Designing a minibinder against a DUF4254 protein

An exposed protein strand poses a chemical problem: its backbone amides and carbonyls can already hydrogen-bond to water, so a binder must offer equally good partners while also suiting the side chains around them. The target here, a DUF4254 domain-containing protein from Nocardioidaceae, presents such strands beside helices and loops, with both greasy and charged side chains. All structures and binding effects described here are computed predictions, not measurements.

Target sequence: MTWNETHERIRIIREVEAAAAADMSGAVPWREEWRPYFDGPVALVAALRSRWQHMCEAQLDVDAGEDAVDDTYARLRRTQAGVLLILRRYAAGTPGAPAVLTLAGPRLSTSLPSRARRLHFRGGPTLPA

Starting binder, a 63-residue minibinder: SSSGRPIYIIAERAGNSWFVLAISKKMILEIIFSKERLEKMSEEELFDFVDRVFDERERRRRQ

Each candidate is made from the template, the best design so far, and compared with it. Edited residues belong to the binder, and the residues they touch belong to the target.

The first candidate is L29E/E43R. Leu29, in the binder's third strand, rests on Thr102, and Glu43, in its second helix, lies against Leu119. Predicted affinity falls sharply, and no reliable complex emerges. A new charge in place of leucine may be costly, but the charge reversal at 43 could also be responsible.

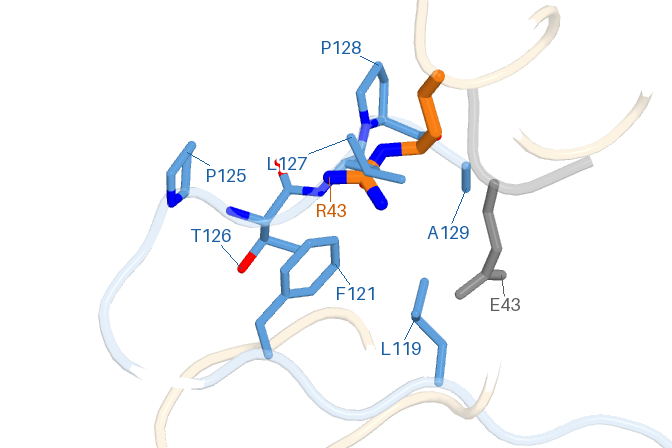
E43R laid onto the template's pose near target Leu119 and Leu127, with the old side chain gray, the new one orange and target residues blue. Dashes in these pictures mark polar contacts in a single prediction; some don't hold up in repeat predictions, and the text doesn't count them.

In K26E/L29I, the loop residue Lys26 only grazes Gly105, Pro106 and Arg107, while Leu29 contacts Thr102. Predicted affinity is essentially unchanged, and the template stays. Glu26 remains peripheral and Ile29 keeps the Thr102 contact, which probably explains the tolerance.

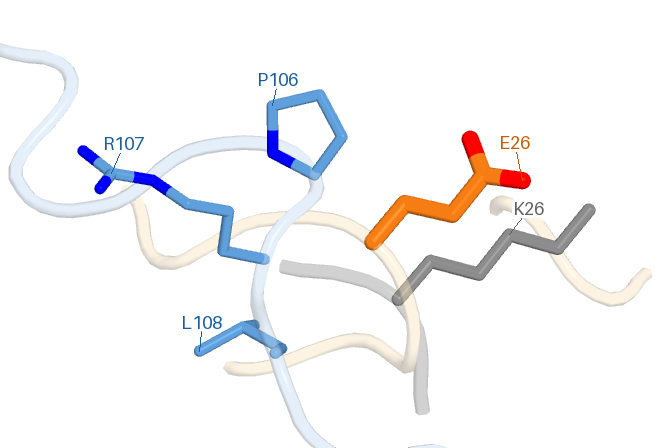
K26E beside target Pro106, Arg107 and Leu108.

Next comes I9Q/R57Y. Ile9, in the first strand, pairs its backbone with Arg118 and His120 and leans on Leu119. Arg57, in the second helix, touches Val100 and hydrogen-bonds to Thr102. The candidate ranks far worse, with no dependable binding geometry. Glutamine may suit the leucine neighbor poorly, and tyrosine may be unable to replace arginine's hydrogen bond.

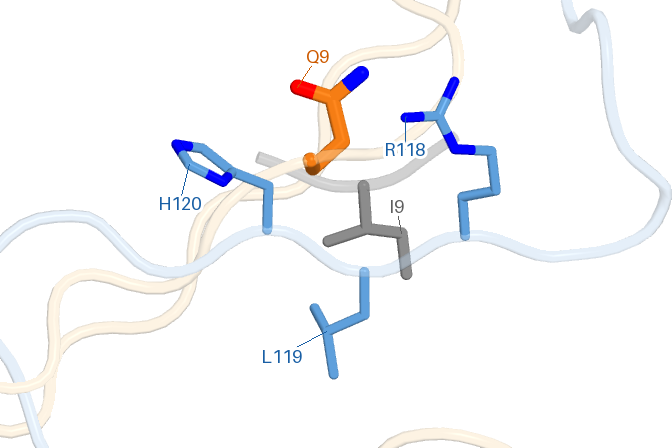
I9Q laid onto the template's pose beside target Arg118, Leu119 and His120.

R37T/F47E alters both helices, where Arg37 lies on Pro98 and Phe47 covers Arg117, Arg118 and Leu119. It scores level with the template and is not kept. Thr37 makes no lasting contact, and Glu47 merely brushes Arg118 and Leu119. The lost packing seems dispensable here, although a new contact between binder Ile7 and target Leu112 might compensate.

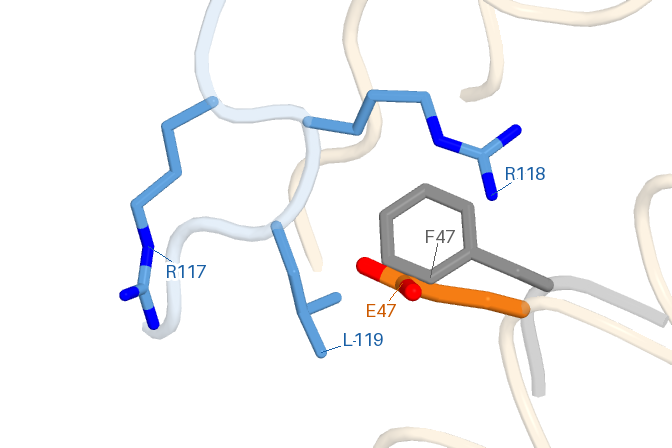
F47E beside target Arg117, Arg118 and Leu119.

I10R/A14Q changes the first strand, where Ile10 sits against Asp70 and Ala14 hardly reaches Arg77. Predicted affinity rises greatly, and this becomes the template. Arg10 forms a salt bridge with Asp70, despite the like charge of target Arg122 nearby, and Gln14 hydrogen-bonds to Arg77. Both edits give a charged target residue a polar partner, a plausible source of the gain, though their shares cannot be separated.

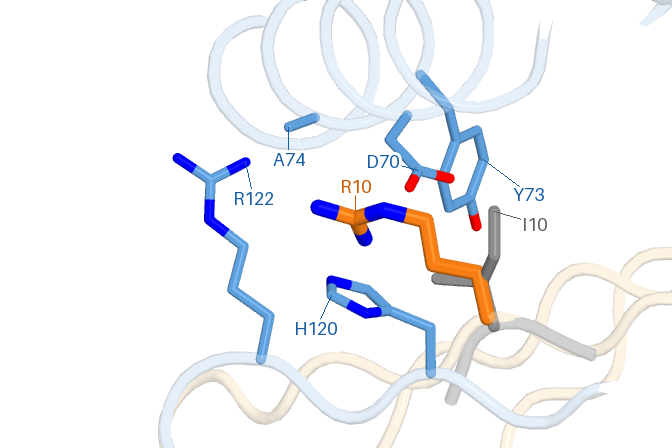
I10R among target Asp70, His120 and Arg122.

In L21I/L29Y, the second strand's Leu21 starts out against Tyr73, and Leu29 against Thr102. This pair comes out far behind in the prediction. Both new residues keep those partners, while binder Arg61 loses target Pro106. The contacts do not explain so large a drop.

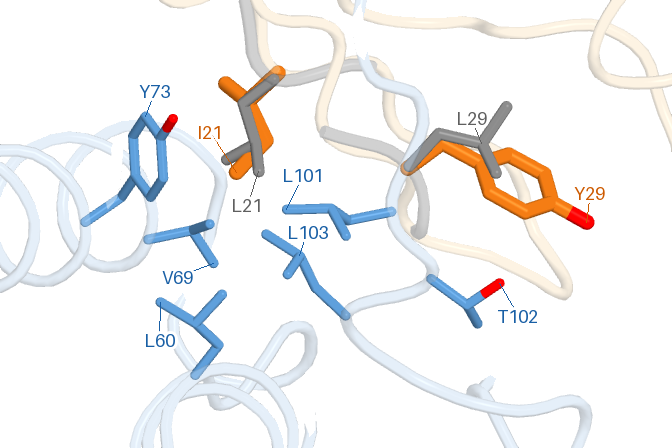
L21I/L29Y with target Tyr73, Leu101, Thr102 and Leu103.

I9T/E12N replaces Ile9, which pairs with the target strand and touches Leu119, and Glu12, which salt-bridges Arg77 and lies along Arg122. Predicted affinity decreases steeply, and the binder cannot be placed with confidence. Threonine offers less nonpolar surface and asparagine has no charge, so either edit could undermine the first strand's hold.

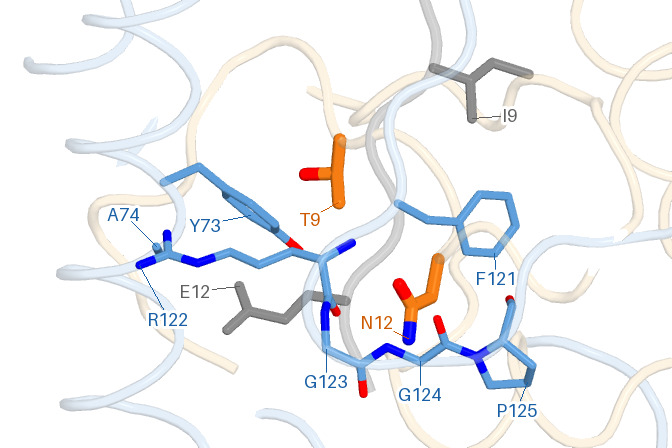
I9T/E12N laid onto the template's pose near target Tyr73, Phe121 and Arg122.

R10P/L21Q acts on Arg10, the partner of Asp70, and Leu21, which rests on Tyr73. The candidate scores far below the template and yields no trustworthy pose. Proline removes the charge and lacks the backbone NH that a regular sheet needs, while glutamine makes an aromatic contact more polar. Both are likely liabilities.

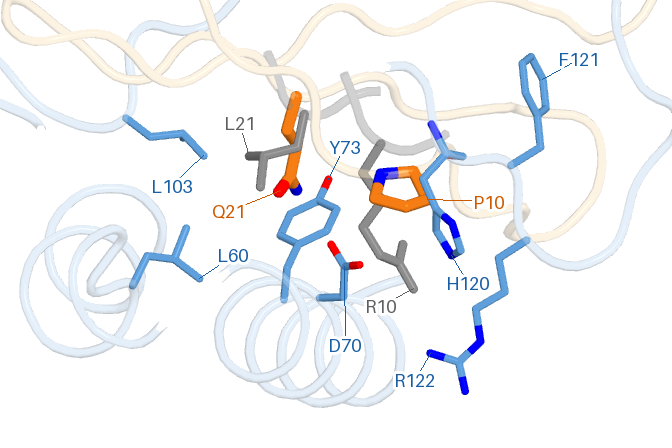
R10P/L21Q laid onto the template's pose near target Asp70, Tyr73 and His120.

With F19I/R37I, the starting points are Phe19, in the second strand against Arg77 and Leu84, and Arg37, now just skimming Gly96 to Pro98. The result ranks worse. Ile19 touches Tyr73 and Arg77, and Ile37 touches Gly96. Target Arg77 trades its salt bridge with binder Glu12 for one with binder Glu30, and that rearrangement or the lost Leu84 packing may account for the decline.

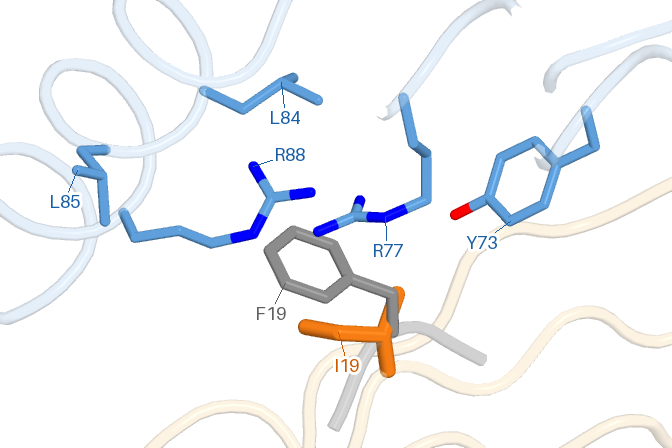
F19I among target Tyr73, Arg77 and Leu84.

Y8E/K26R edits the first strand and a loop. Tyr8 touches Glu66, Arg118 and His120 and hydrogen-bonds to Asp70, while Lys26 in this template makes a backbone hydrogen bond with Arg107. Predicted affinity increases, and the candidate takes over as template. Glu8 salt-bridges Arg118 and touches Leu112, whereas Arg26 only skims the target. Binder Arg10 also gains a hydrogen bond to the backbone of Glu66, and binder Ser24 gains one to Thr110. The new charge pair is an attractive explanation, but neither edit is tested alone.

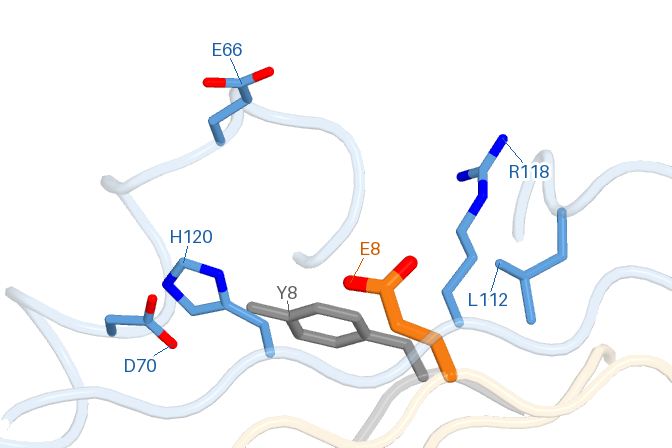
Y8E among target Glu66, Leu112 and Arg118.

I9L/L29I swaps isomers at Ile9, beside Leu119, and Leu29, on Thr102. Predicted affinity falls a long way. Leu9 keeps the backbone pairing and the Leu119 contact, but Ile29 scarcely meets the target. Binder Glu8 loses its salt bridge to Arg118 and sits near the like-charged Glu66. Since L29I was tolerated in an earlier pair, suspicion leans toward Leu9, though the template has changed since then.

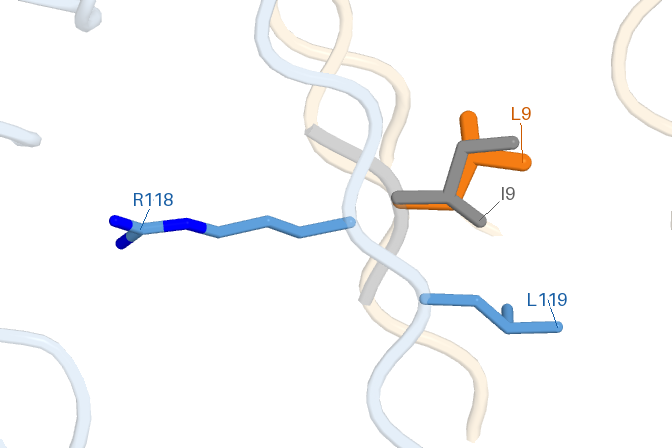
I9L beside target Arg118 and Leu119.

P6A/I9L changes the loop residue Pro6, which rests on Leu112 and Ala116, along with Ile9 next to Leu119. It comes out behind in the prediction. Ala6 touches Leu112 and Arg115, and Leu9 preserves the local contacts, yet binder Glu8 again loses Arg118. This shared loss suggests that isoleucine, whose branching near the backbone favors strands, helps position its neighbor.

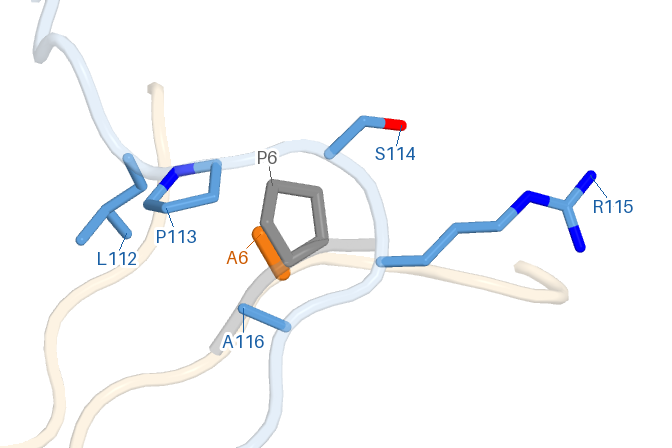
P6A beside target Leu112, Arg115 and Ala116.

In A11P/L29I, the first strand's Ala11 pairs its backbone with His120 and Arg122 and touches Phe121, while Leu29 meets Thr102. The candidate ranks much worse, and no convincing complex forms. Proline cannot donate a backbone hydrogen bond, so it probably interrupts the pairing between binder and target strands.

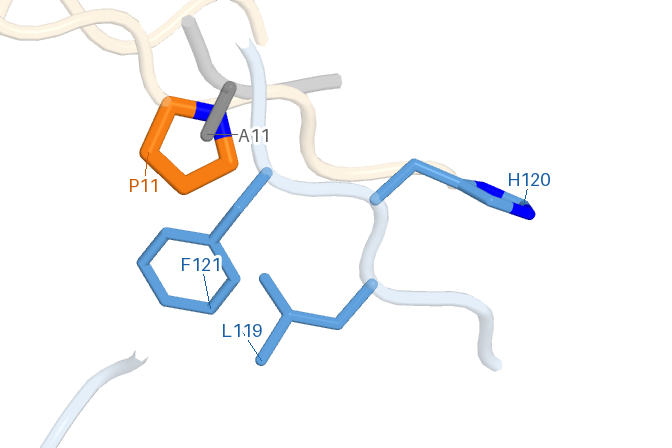
A11P laid onto the template's pose beside target Leu119, His120 and Phe121.

S24K/L38V involves Ser24, whose loop makes a backbone hydrogen bond with Thr110, and Leu38, which reaches Leu127 from the first helix. Predicted affinity decreases markedly. Neither new residue holds a stable contact, the pose shifts, and binder Ile7 loses its backbone pairing with Ala116. These outlying positions may help seat the whole binder.

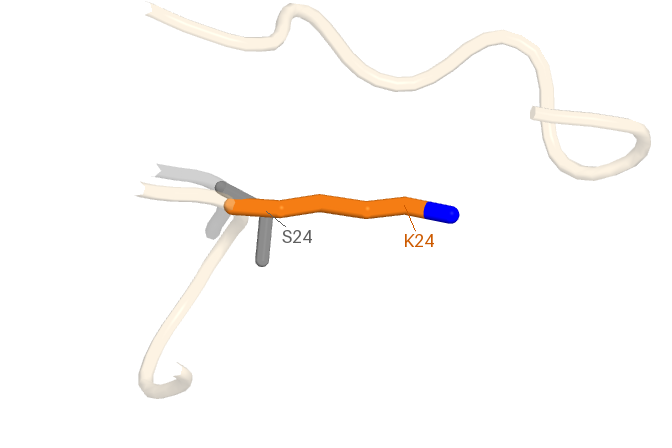
S24K, with the old binder laid onto the new pose and no target residue close enough to draw.

In R10F/M27V, Arg10 begins salt-bridged to Asp70, hydrogen-bonded to the Glu66 backbone and packed against Val69 and His120. The loop residue Met27 touches Thr102. This candidate scores far below the template. Phe10 lies against Glu66, Asp70 and His120 without the polar bonds, Val27 only grazes Gly105 and Pro106, and the salt bridge from binder Glu8 disappears. An uncharged ring seems a poor match for this acidic patch, although Val27 may contribute.

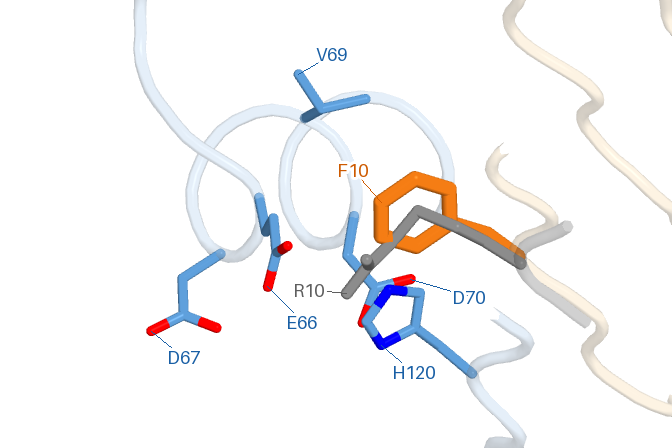
R10F among target Glu66, Asp70 and His120.

A11G/I28R alters Ala11, against Phe121, and the third strand's Ile28, which nestles among Val62, Leu103, Ala104 and Leu108 and pairs its backbone with Leu103 and Ala104. Predicted affinity falls heavily. Gly11 keeps its backbone bonds but loses Phe121. Arg28 touches Val69, Leu103 and Leu108 but gives up Val62 and Ala104. Glycine's flexibility and a charge in greasy surroundings could both be costly.

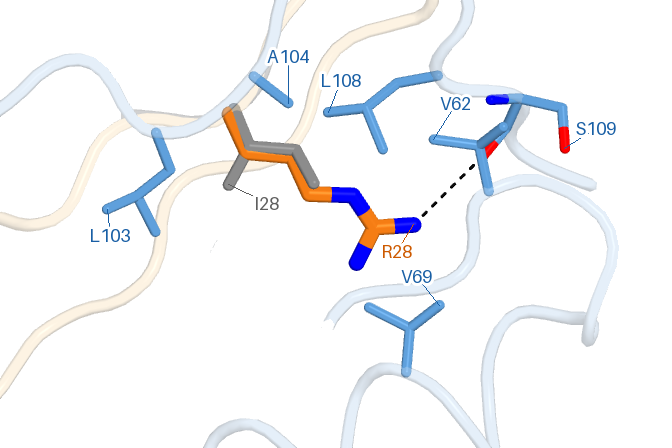
I28R among target Val62, Val69, Leu103 and Leu108.

A11P/I23R combines an edit at Ala11, paired with His120 and Arg122, with one at the second strand's Ile23, which contacts Val62. It comes out far behind in the prediction, without a credible pose. Both candidates carrying Pro11 behave this way, consistent with broken strand pairing, so the effect of Arg23 remains unclear.

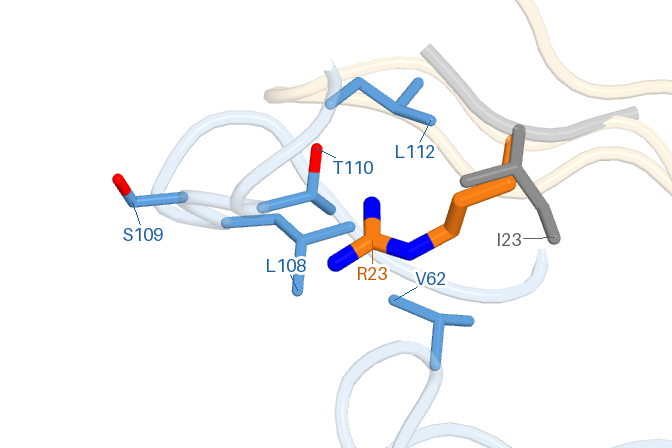
I23R laid onto the template's pose near target Val62, Leu108 and Thr110.

In E12H/R37V, Glu12 salt-bridges Arg77 and lies along Arg122, while Arg37 now hydrogen-bonds to the Gly96 backbone and rests on Pro98. The candidate ranks far worse. His12 touches Asp70, Tyr73, Arg77 and Arg122 but forms no salt bridge, and Val37 hardly reaches Gly96. Because an earlier pair tolerated the loss of Arg37, the missing negative charge is the likelier cause.

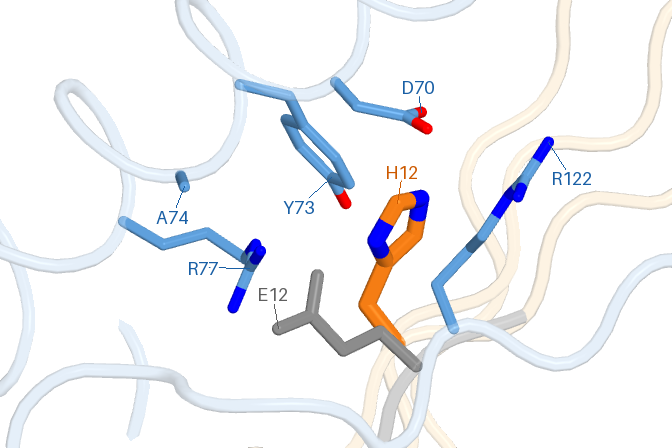
E12H among target Asp70, Tyr73, Arg77 and Arg122.

The best design overall carries Y8E/I10R/A14Q/K26R. It ranks far better than the starting binder, and its interface is predicted with confidence.

Final sequence: SSSGRPIEIRAERQGNSWFVLAISKRMILEIIFSKERLEKMSEEELFDFVDRVFDERERRRRQ

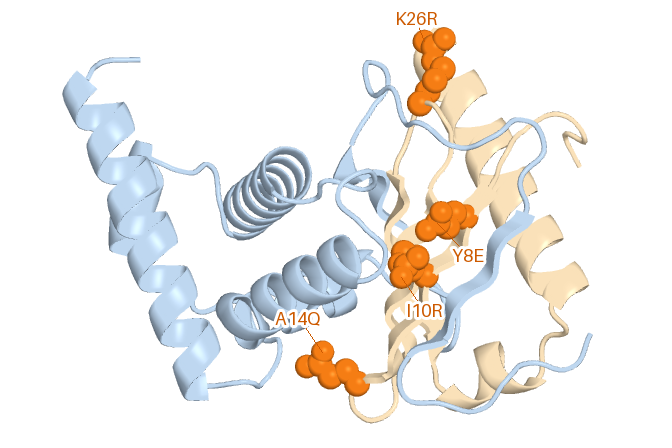
The final complex, with the target pale blue, the binder pale orange and side chains that differ from the start as orange spheres.

The predictions favor a binder that pairs with both target strands. Binder Ile7, Ile9 and Ala11 make backbone bonds along target Ala116 to Arg122, while binder Ile28, Glu30 and Ile32 do so along target Ala99 to Ala104. Along the binder's first strand, the preferred side chains alternate. Isoleucine at 9 and alanine at 11 meet target Leu119 and Phe121. Between and beyond them, glutamate at 8 meets target Arg118, arginine at 10 meets Asp70, and glutamate at 12 and glutamine at 14 share Arg77.

Elsewhere, the favored design keeps nonpolar residues at binder positions 19, 21, 23 and 28 against the target surface around Tyr73, Val62 and Leu103, with leucine at 29 on Thr102. It also retains the outlying contacts of binder Ser24 and Leu38. Positions 26 and 47 appear more forgiving. Since every edit comes in a pair, these preferences are inferences, but the predictions argue against proline or glycine in the first strand, charges in the greasy contacts at 28 and 29, losing the salt bridges, and assuming that leucine can stand in for isoleucine at 9.